# Substitutions in a minibinder against methylmalonyl-CoA/ethylmalonyl-CoA epimerase

The target is methylmalonyl-CoA/ethylmalonyl-CoA epimerase from Pseudomonadota.

Target sequence: MPTYQYWHHHGAISVPDLEAAIAWYDSVLGFKLERRIRIDAIPADVAFVRNGPLRMEIFQVPEAHPLPDERRIPNQDLKTHGNKHVSFATDDVHALADELRRRGADIVFVADFEWGSNVFLRDNAGNLIEFVQEKPETETRAHL

Starting 70-residue minibinder: GREFPIDGEEFTAILNVKDGIVEAAVKDNKTGKSVTVSFNFEPSPDSEDGELSDEELEEIAKKISDIFFN

This is the structural model for those sequences.
């Protein structure tokens, strides 16, 4: 059988205000507007925003339901089936979290585990975003 | 930091609060393993000597529990 190859193309989110989301992803995460699309049949206004290989598809749909409060908290969100959050890799989660705080980001938490570190934040619509820094396999806990 | 029990007695946390951030060193009492977590926390403006109220400690404990399980 032929082998099919796949690679990541984008995450997707729905927001109440597309232009505000475009601005937030630009100013906070450095994602630049790639294109806008109108889909009349839904209807939806759509934007793709990009930072290097990272891409987000952002929808604005009239009369959409607000994000439930429990989906704004990482561990509570897990109790609702479906897609959860997007996650990006980074070299230094703590330095990134400090910078995101300076940019006014809504940091949920930063955590250090044996496997590495992560930060969770909310975008301006409350969608969860994670950044992960993985440790080398041989790292020890001696410097805790 | 002062030691506090989390999720009953399954975990112990040592808290350090400054500049609107809680930093917690959390130990799993069954395994002895520790992790560090930090998050934004605004103590009451009436907190005079940096002491957290029982209500504030309960809020912090819930956030730590949410990060680790549930």
């Amino acid at each position: 059988m032929p082998t099919y190859q796949y690679w990541h193309h984008h995450g997707a989110i729905s927001v109440p205000d597309l232009e505000a989301a475009i601005a937030w992803y630009d100013s906070v995460l450095g994602f630049k507007l790639e294109r806008r699309i109108r889909i009349d049949a839904i209807p939806a206004d759509v934007a793709f925003v990009r930072n290097g290989p990272l891409r987000m598809e952002i929808f604005q749909v009239p009369e959409a339901h607000p994000l439930p409060d429990e989906r704004r908290i990482p561990n509570q969100d897990l109790k609702t089936h479906g897609n959860k959050h997007v996650s990006f890799a980074t070299d230094d989660v703590h330095a990134l979290a400090d910078e995101l705080r300076r940019r006014g980001a809504d940091i949920v938490f930063v955590a250090d585990f044996e496997w590495g570190s992560n930060v969770f934040l909310r975008d301006n619509a409350g969608n969860l975003i994670e950044f992960v820094q993985e440790k080398p396999e041989t790292e020890t806990r001696a410097h805790l | 930091g002062r030691e506090f029990p989390i999720d009953g007695e399954e975990f112990t946390a040592i808290l350090n609060v400054k500049d609107g951030i809680v930093e917690a060193a959390v130990k799993d009492n069954k395994t002895g393993k520790s992790v560090t977590v930090s998050f934004n926390f605004e103590p009451s403006p009436d907190s005079e000597d940096g002491e957290l109220s029982d209500e504030e400690l309960e809020e912090i404990a819930k956030k730590i529990s949410d990060i680790f399980f549930n």

All structures and binding outcomes here come from computation, not measurement.

## V37K/N40T

On the binder's fourth strand, V37 lies against target F109 and A111, while N40 grazes target R101 and I107. The V37K/N40T mutant is expected to be a weaker binder than the starting design, which remains the baseline. It cannot be placed reliably on the target. A charged lysine on a nonpolar patch is a plausible cause, although N40T may contribute.

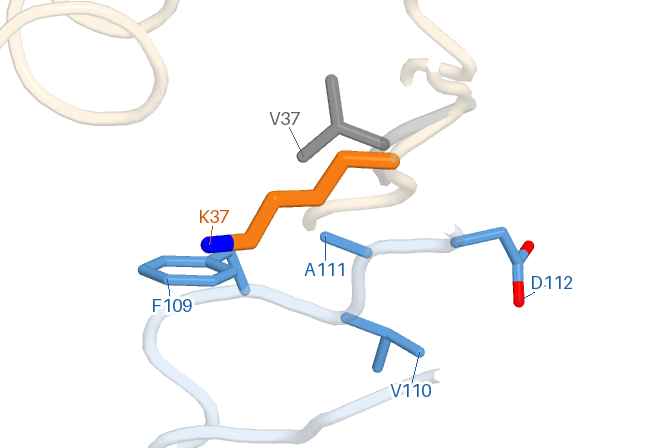
V37K laid onto the starting pose near target F109, V110, A111 and D112, with the old side chain gray, the new one orange and target residues blue. In every panel, a dashed line is a polar contact in that particular model; the discussion ignores those that don't recur across predictions.

## S38A/D66P

Binder S38 pairs its backbone with that of target V110, and D66, in the binder's helix, makes a backbone hydrogen bond to target N75. Computed binding goes down with S38A/D66P, and the pair is dropped. No dependable pose emerges. Proline may distort the helix, and alanine may favor the strand less than serine does.

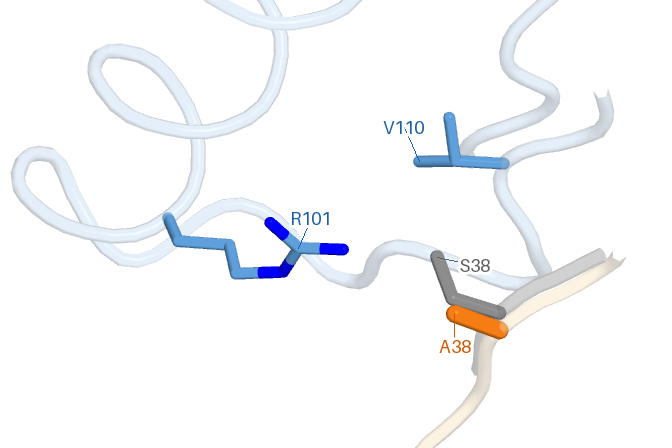
S38A beside target R101 and V110.

## G32D

G32, early in the binder's fourth strand, has no persistent contact with the target. G32D leaves predicted binding about the same and is not adopted. The aspartate also finds no steady partner, which probably explains why the added charge matters little.

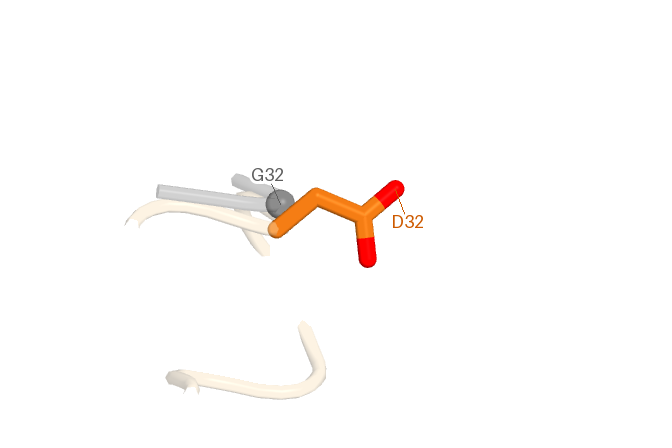
G32D, with no target residue close enough to draw.

## F68I

In the binder's helix, F68 rests against target F113. F68I is expected to enhance affinity, and this mutant becomes the baseline. The isoleucine holds no steady target contact, and binder V37 loses its packing against target F109, so the contacts do not explain the gain.

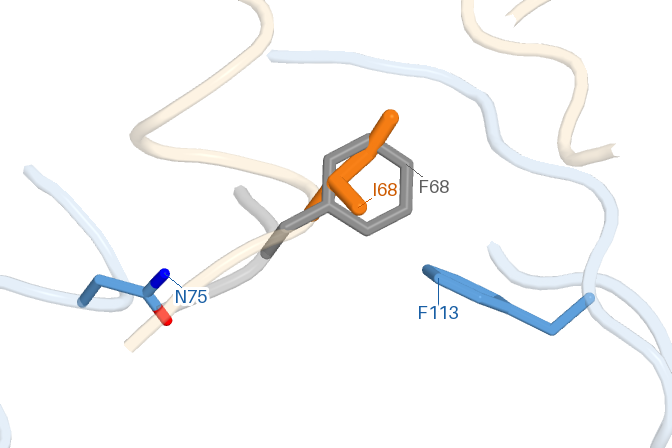
F68I with target N75 and F113.

## F39Y/F69V

Binder F39 meets target F109 from the fourth strand, and helix residue F69 forms a backbone hydrogen bond to target N75. F39Y/F69V is predicted to impair binding, so the baseline stands. The mutant's placement is uncertain. A hydroxyl in a nonpolar site or lost bulk in the helix could be responsible.

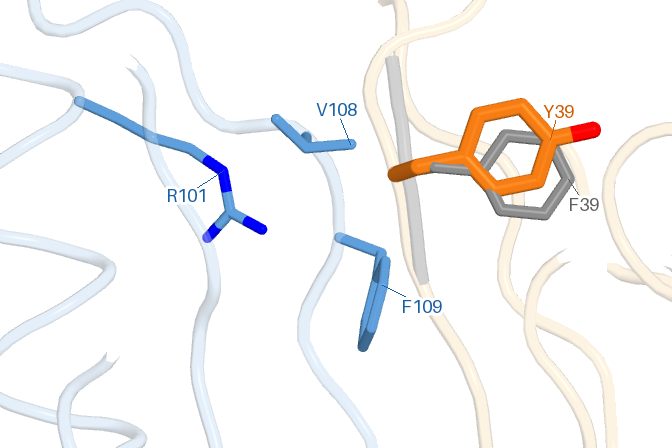
F39Y near target R101, V108 and F109.

## T36K/I67L

Binder T36 pairs backbones with target D112 and lies against it, while I67 in the helix contacts target F109. With T36K/I67L, computed binding goes up, and both substitutions are carried forward.

Both new residues keep those contacts. A backbone hydrogen bond to target N75 appears at binder L67 as the one from D66 disappears, and binder V37 and I68 now meet target F109. Leucine may seat the helix better, and lysine may complement the acidic D112, but their effects are not separated.

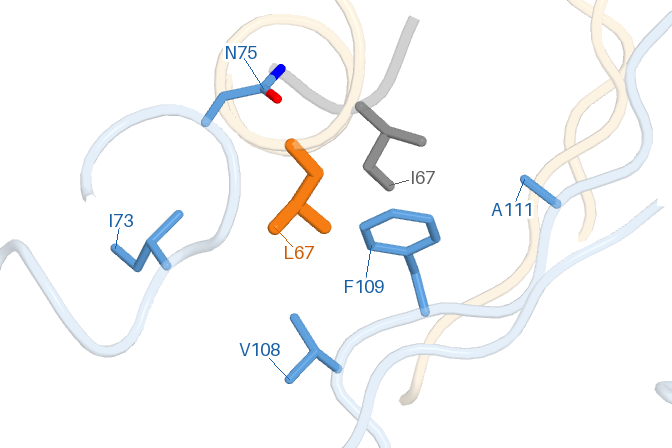
I67L among target I73, N75, V108, F109 and A111.

## N40Y

In this baseline, binder N40 hydrogen-bonds to target R101. N40Y is expected to reduce affinity and is set aside. The tyrosine lies against R101 without the hydrogen bond, while binder I21 loses its packing with R101 and binder K36 its packing with target D112. In this setting, the ring apparently fails to repay what is lost.

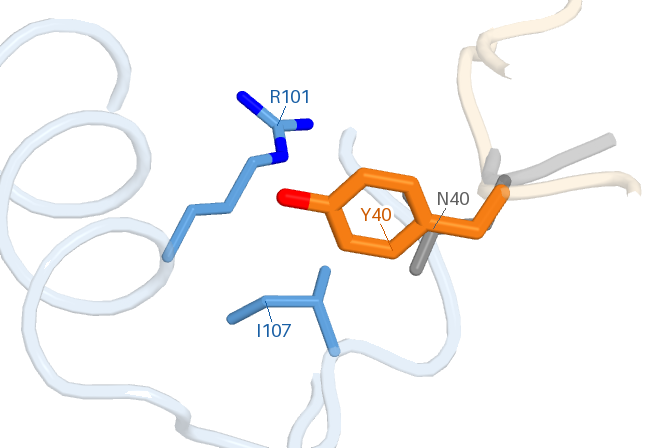
N40Y beside target R101 and I107.

## K33Q/L67H/N70Y

Binder K33 touches target E114 from the fourth strand, L67 engages target F109 and N75, and the terminal N70 brushes target N75 and K79. The K33Q/L67H/N70Y mutant is expected to be a much weaker binder and is discarded. Its binding mode is unresolved. Polar histidine may suit the F109 patch poorly, though the other substitutions could share the blame.

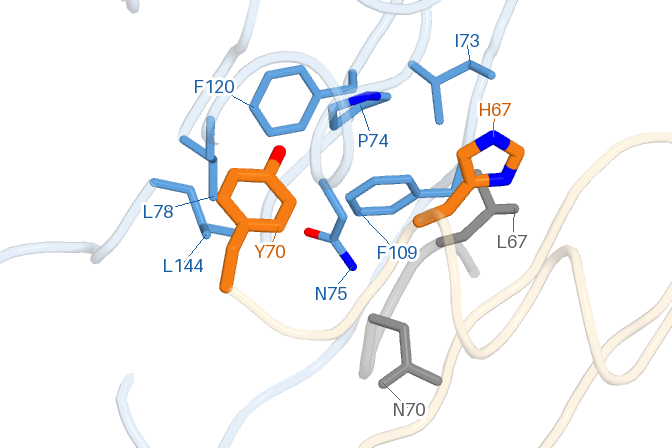
L67H and N70Y with target I73, P74, N75, L78, F109, F120 and L144.

## V35M/K36Q

Along the binder's fourth strand, V35 sits against target F113, and K36 pairs with and leans on target D112. Computed binding falls sharply for V35M/K36Q, leaving the baseline unchanged. The complex is too uncertain to assign contacts. Losing a strand-favoring branched residue, a positive charge near D112, or both may weaken the pairing.

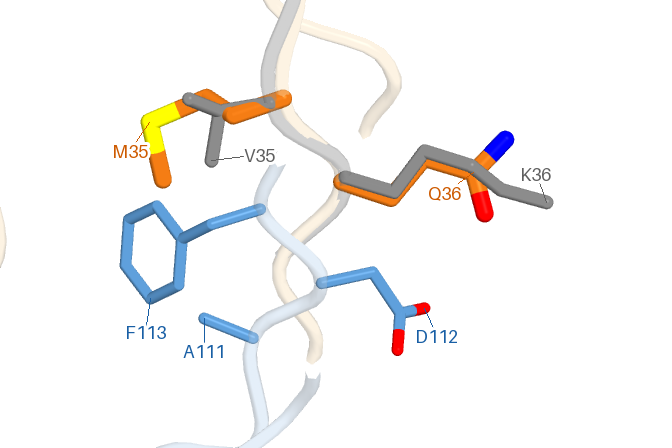
K36Q and V35M near target A111, D112 and F113.

## N40F

N40F replaces the binder asparagine that hydrogen-bonds to target R101. This substitution is predicted to impair binding severely and is not kept. No reliable pose is found. Phenylalanine fares worse than tyrosine on the same baseline, suggesting that a side chain able to hydrogen-bond is valuable here.

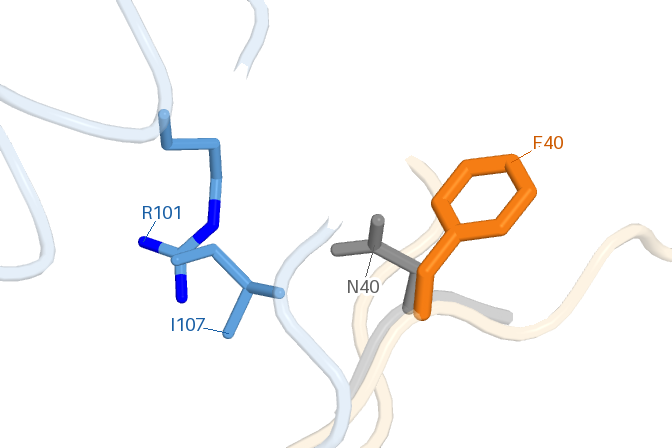
N40F beside target R101 and I107.

## I21D/V35I/F39I

I21, on the binder's third strand, contacts target R101, while binder V35 and F39 cover target F113 and F109, respectively. I21D/V35I/F39I is expected to reduce affinity greatly, and the baseline holds. The mutant has no well-defined position on the target. Aspartate could in principle pair with arginine, but lost nonpolar surface at binder positions 21 and 39 may outweigh any attraction.

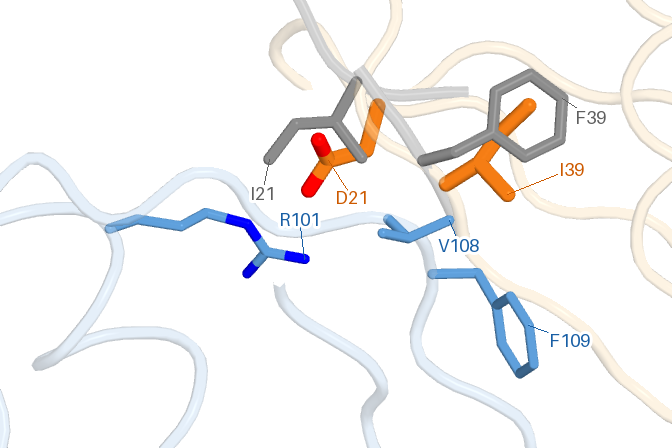
F39I and I21D with target R101, V108 and F109.

## V35F/K36L/N70D

Binder V35 and K36 contact target F113 and D112, and N70 only skims target N75 and K79. Computed binding declines with V35F/K36L/N70D, which is rejected.

F35 still meets F113, L36 keeps only the backbone pairing, and D70 has no lasting contact. Binder D66 and F69 gain contacts with target N75, but I21 leaves target R101 and I68 leaves target F109. The lost packing may cost more than the new contacts return.

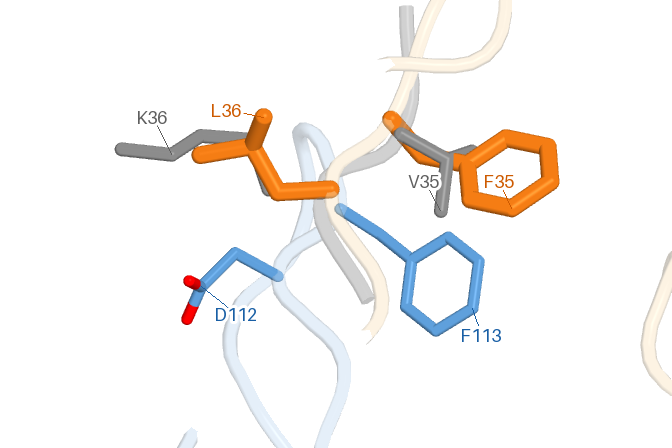
K36L and V35F beside target D112 and F113.

## S34Q/N40V/I68V

Binder S34 grazes target D112, N40 hydrogen-bonds to target R101, and I68 meets target F109 while its backbone bonds to target N75. The S34Q/N40V/I68V mutant is expected to be a weaker binder and is not retained. Q34 stays marginal, V40 has no stable partner, and V68 only brushes N75. The interactions lost at positions 40 and 68 are the likely cause.

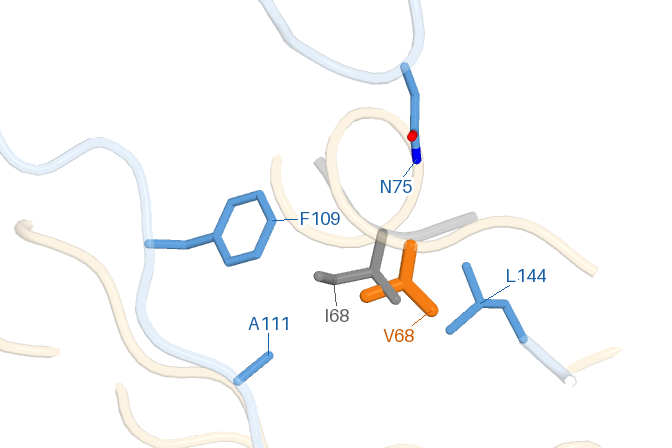
I68V with target N75, F109, A111 and L144.

## F69H

Near the end of the binder's helix, F69 makes only glancing contact with target N75. F69H sends computed binding far down, so phenylalanine stays. The mutant lacks a trustworthy pose, and so slight a contact does not explain the loss. The nonpolar ring may support the binder's own fold.

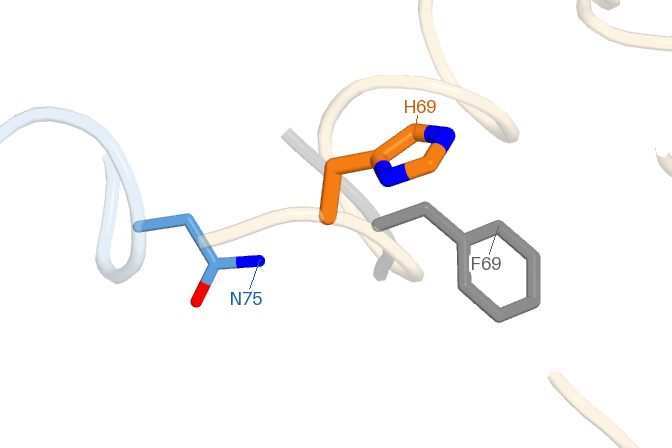
F69H near target N75.

## K36T/S38Q

Binder K36 and S38 form backbone hydrogen bonds with target D112 and V110. K36T/S38Q, which restores the original threonine, is predicted to impair binding and is dropped. Its docking is uncertain. Both new residues could make the same backbone bonds, so the cost may lie in the lost charge or the larger side chain at position 38.

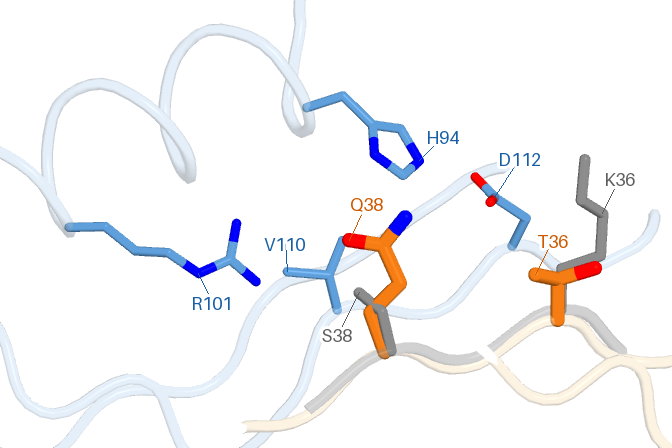
S38Q and K36T with target H94, R101, V110 and D112.

## I21W/V35I

Binder I21 rests on target R101, and binder V35 on target F113. The I21W/V35I mutant is expected to be a stronger binder and becomes the baseline. W21 spans target R101, I107 and V110, while I35 keeps the F113 contact. The broad indole ring plausibly buries more nonpolar surface, although neither substitution is tested alone.

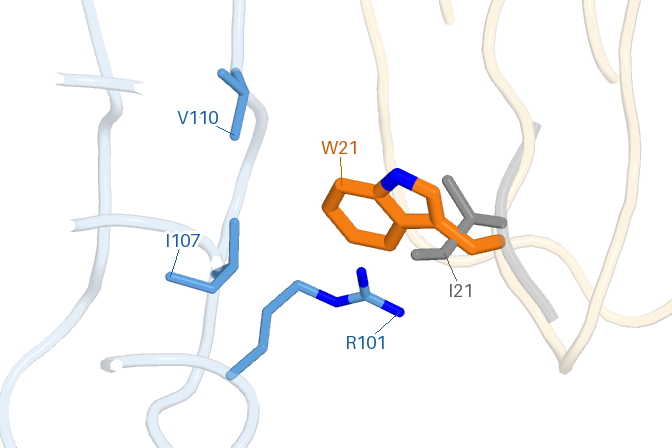
I21W with target R101, I107 and V110.

## L15V/V22A/N40Y

L15 and V22, on the binder's second and third strands, have no steady target contact, and N40 now hydrogen-bonds to the backbone of target I107. L15V/V22A/N40Y is predicted to improve binding, and all three substitutions join the baseline.

V15 and A22 remain off the interface. Y40 lies against I107 and hydrogen-bonds to the backbone of target A105, while binder F39 loses its packing with target F109. Since N40Y alone lowers computed binding on an earlier baseline, its value appears to depend on context. W21 or the smaller residues at 15 and 22 may let the ring settle differently.

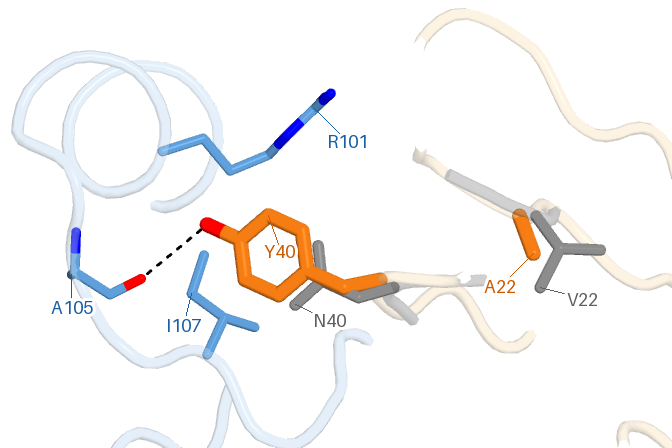
N40Y and V22A with target R101, A105 and I107.

## I35Y/K36Y/V37L

Binder I35 contacts target F113, K36 pairs with target D112, and V37 bridges target F109 and A111. I35Y/K36Y/V37L is expected to reduce affinity and is not adopted. The tyrosines preserve their positions' contacts, but L37 meets only A111, and binder I68 loses its hydrogen bond to target N75 and its packing with F113. A bulkier strand may push the helix away.

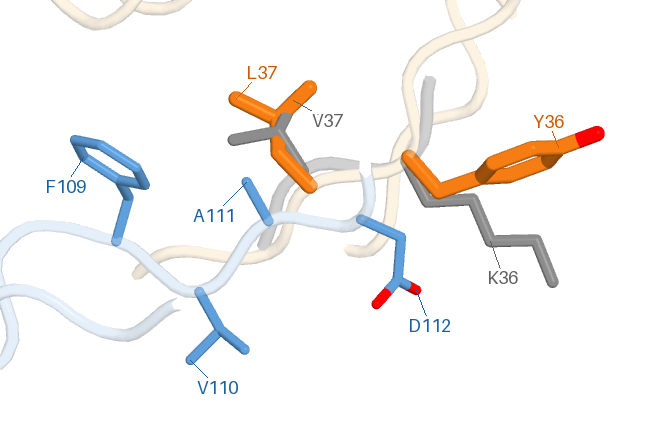
K36Y and V37L near target F109, V110, A111 and D112.

## K33Q/F39M

Binder K33 lies against target E114, while F39 now only grazes target V108. Computed binding drops steeply with K33Q/F39M, and the baseline is kept.

Q33 loses the E114 contact, and M39 merely brushes target V108 and F109. Binder W21 moves from target R101 to A97 and D98, hydrogen-bonding to the latter. Binder V37 leaves target A111, and Y40 loses its bond to target A105. These shifts suggest that F39 braces the interface, though the lost lysine charge may also matter.

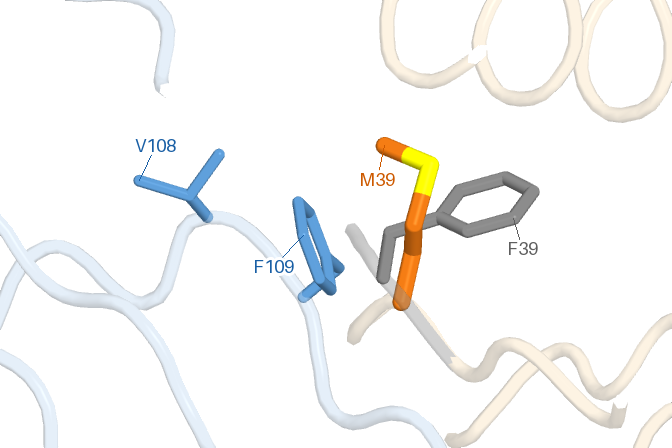
F39M beside target V108 and F109.

## Final design

The best design carries L15V/I21W/V22A/V35I/T36K/N40Y/I67L/F68I. It is expected to be a far stronger binder than the starting design, and its interface is predicted with confidence.

Final sequence: GREFPIDGEEFTAIVNVKDGWAEAAVKDNKTGKSIKVSFYFEPSPDSEDGELSDEELEEIAKKISDLIFN

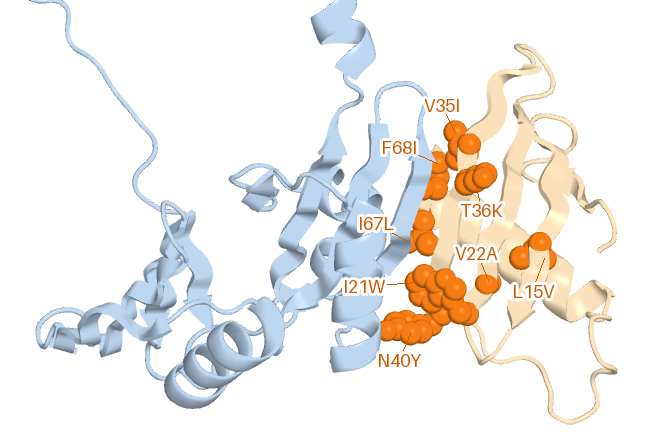
The final complex, with the target pale blue, the binder pale orange and side chains that differ from the start as orange spheres.

## What the target wants from a binder

The predictions favor a binder strand that pairs with target V110 and D112 through the backbones of positions 38 and 36, with serine and lysine as the side chains. Alongside, compact branched residues, I35 and V37, cover target F113, A111 and F109. Helix residues L67 and I68 add aliphatic packing to the same patch and backbone hydrogen bonds to target N75.

At the edges, the models prefer lysine at binder position 33, near target E114, and tryptophan at 21, across target R101, I107 and V110. Position 40 does best with a hydrogen-bonding side chain, with tyrosine favored only in the design that also has V15, W21, A22 and I35.

Binder F39 and F69 are best kept despite their sparse target contacts. The predictions also argue against polar or charged residues at 37 and 67, proline in the helix, phenylalanine or valine at 40, and aromatic bulk at 35, although most of these cautions rest on mutants with several substitutions.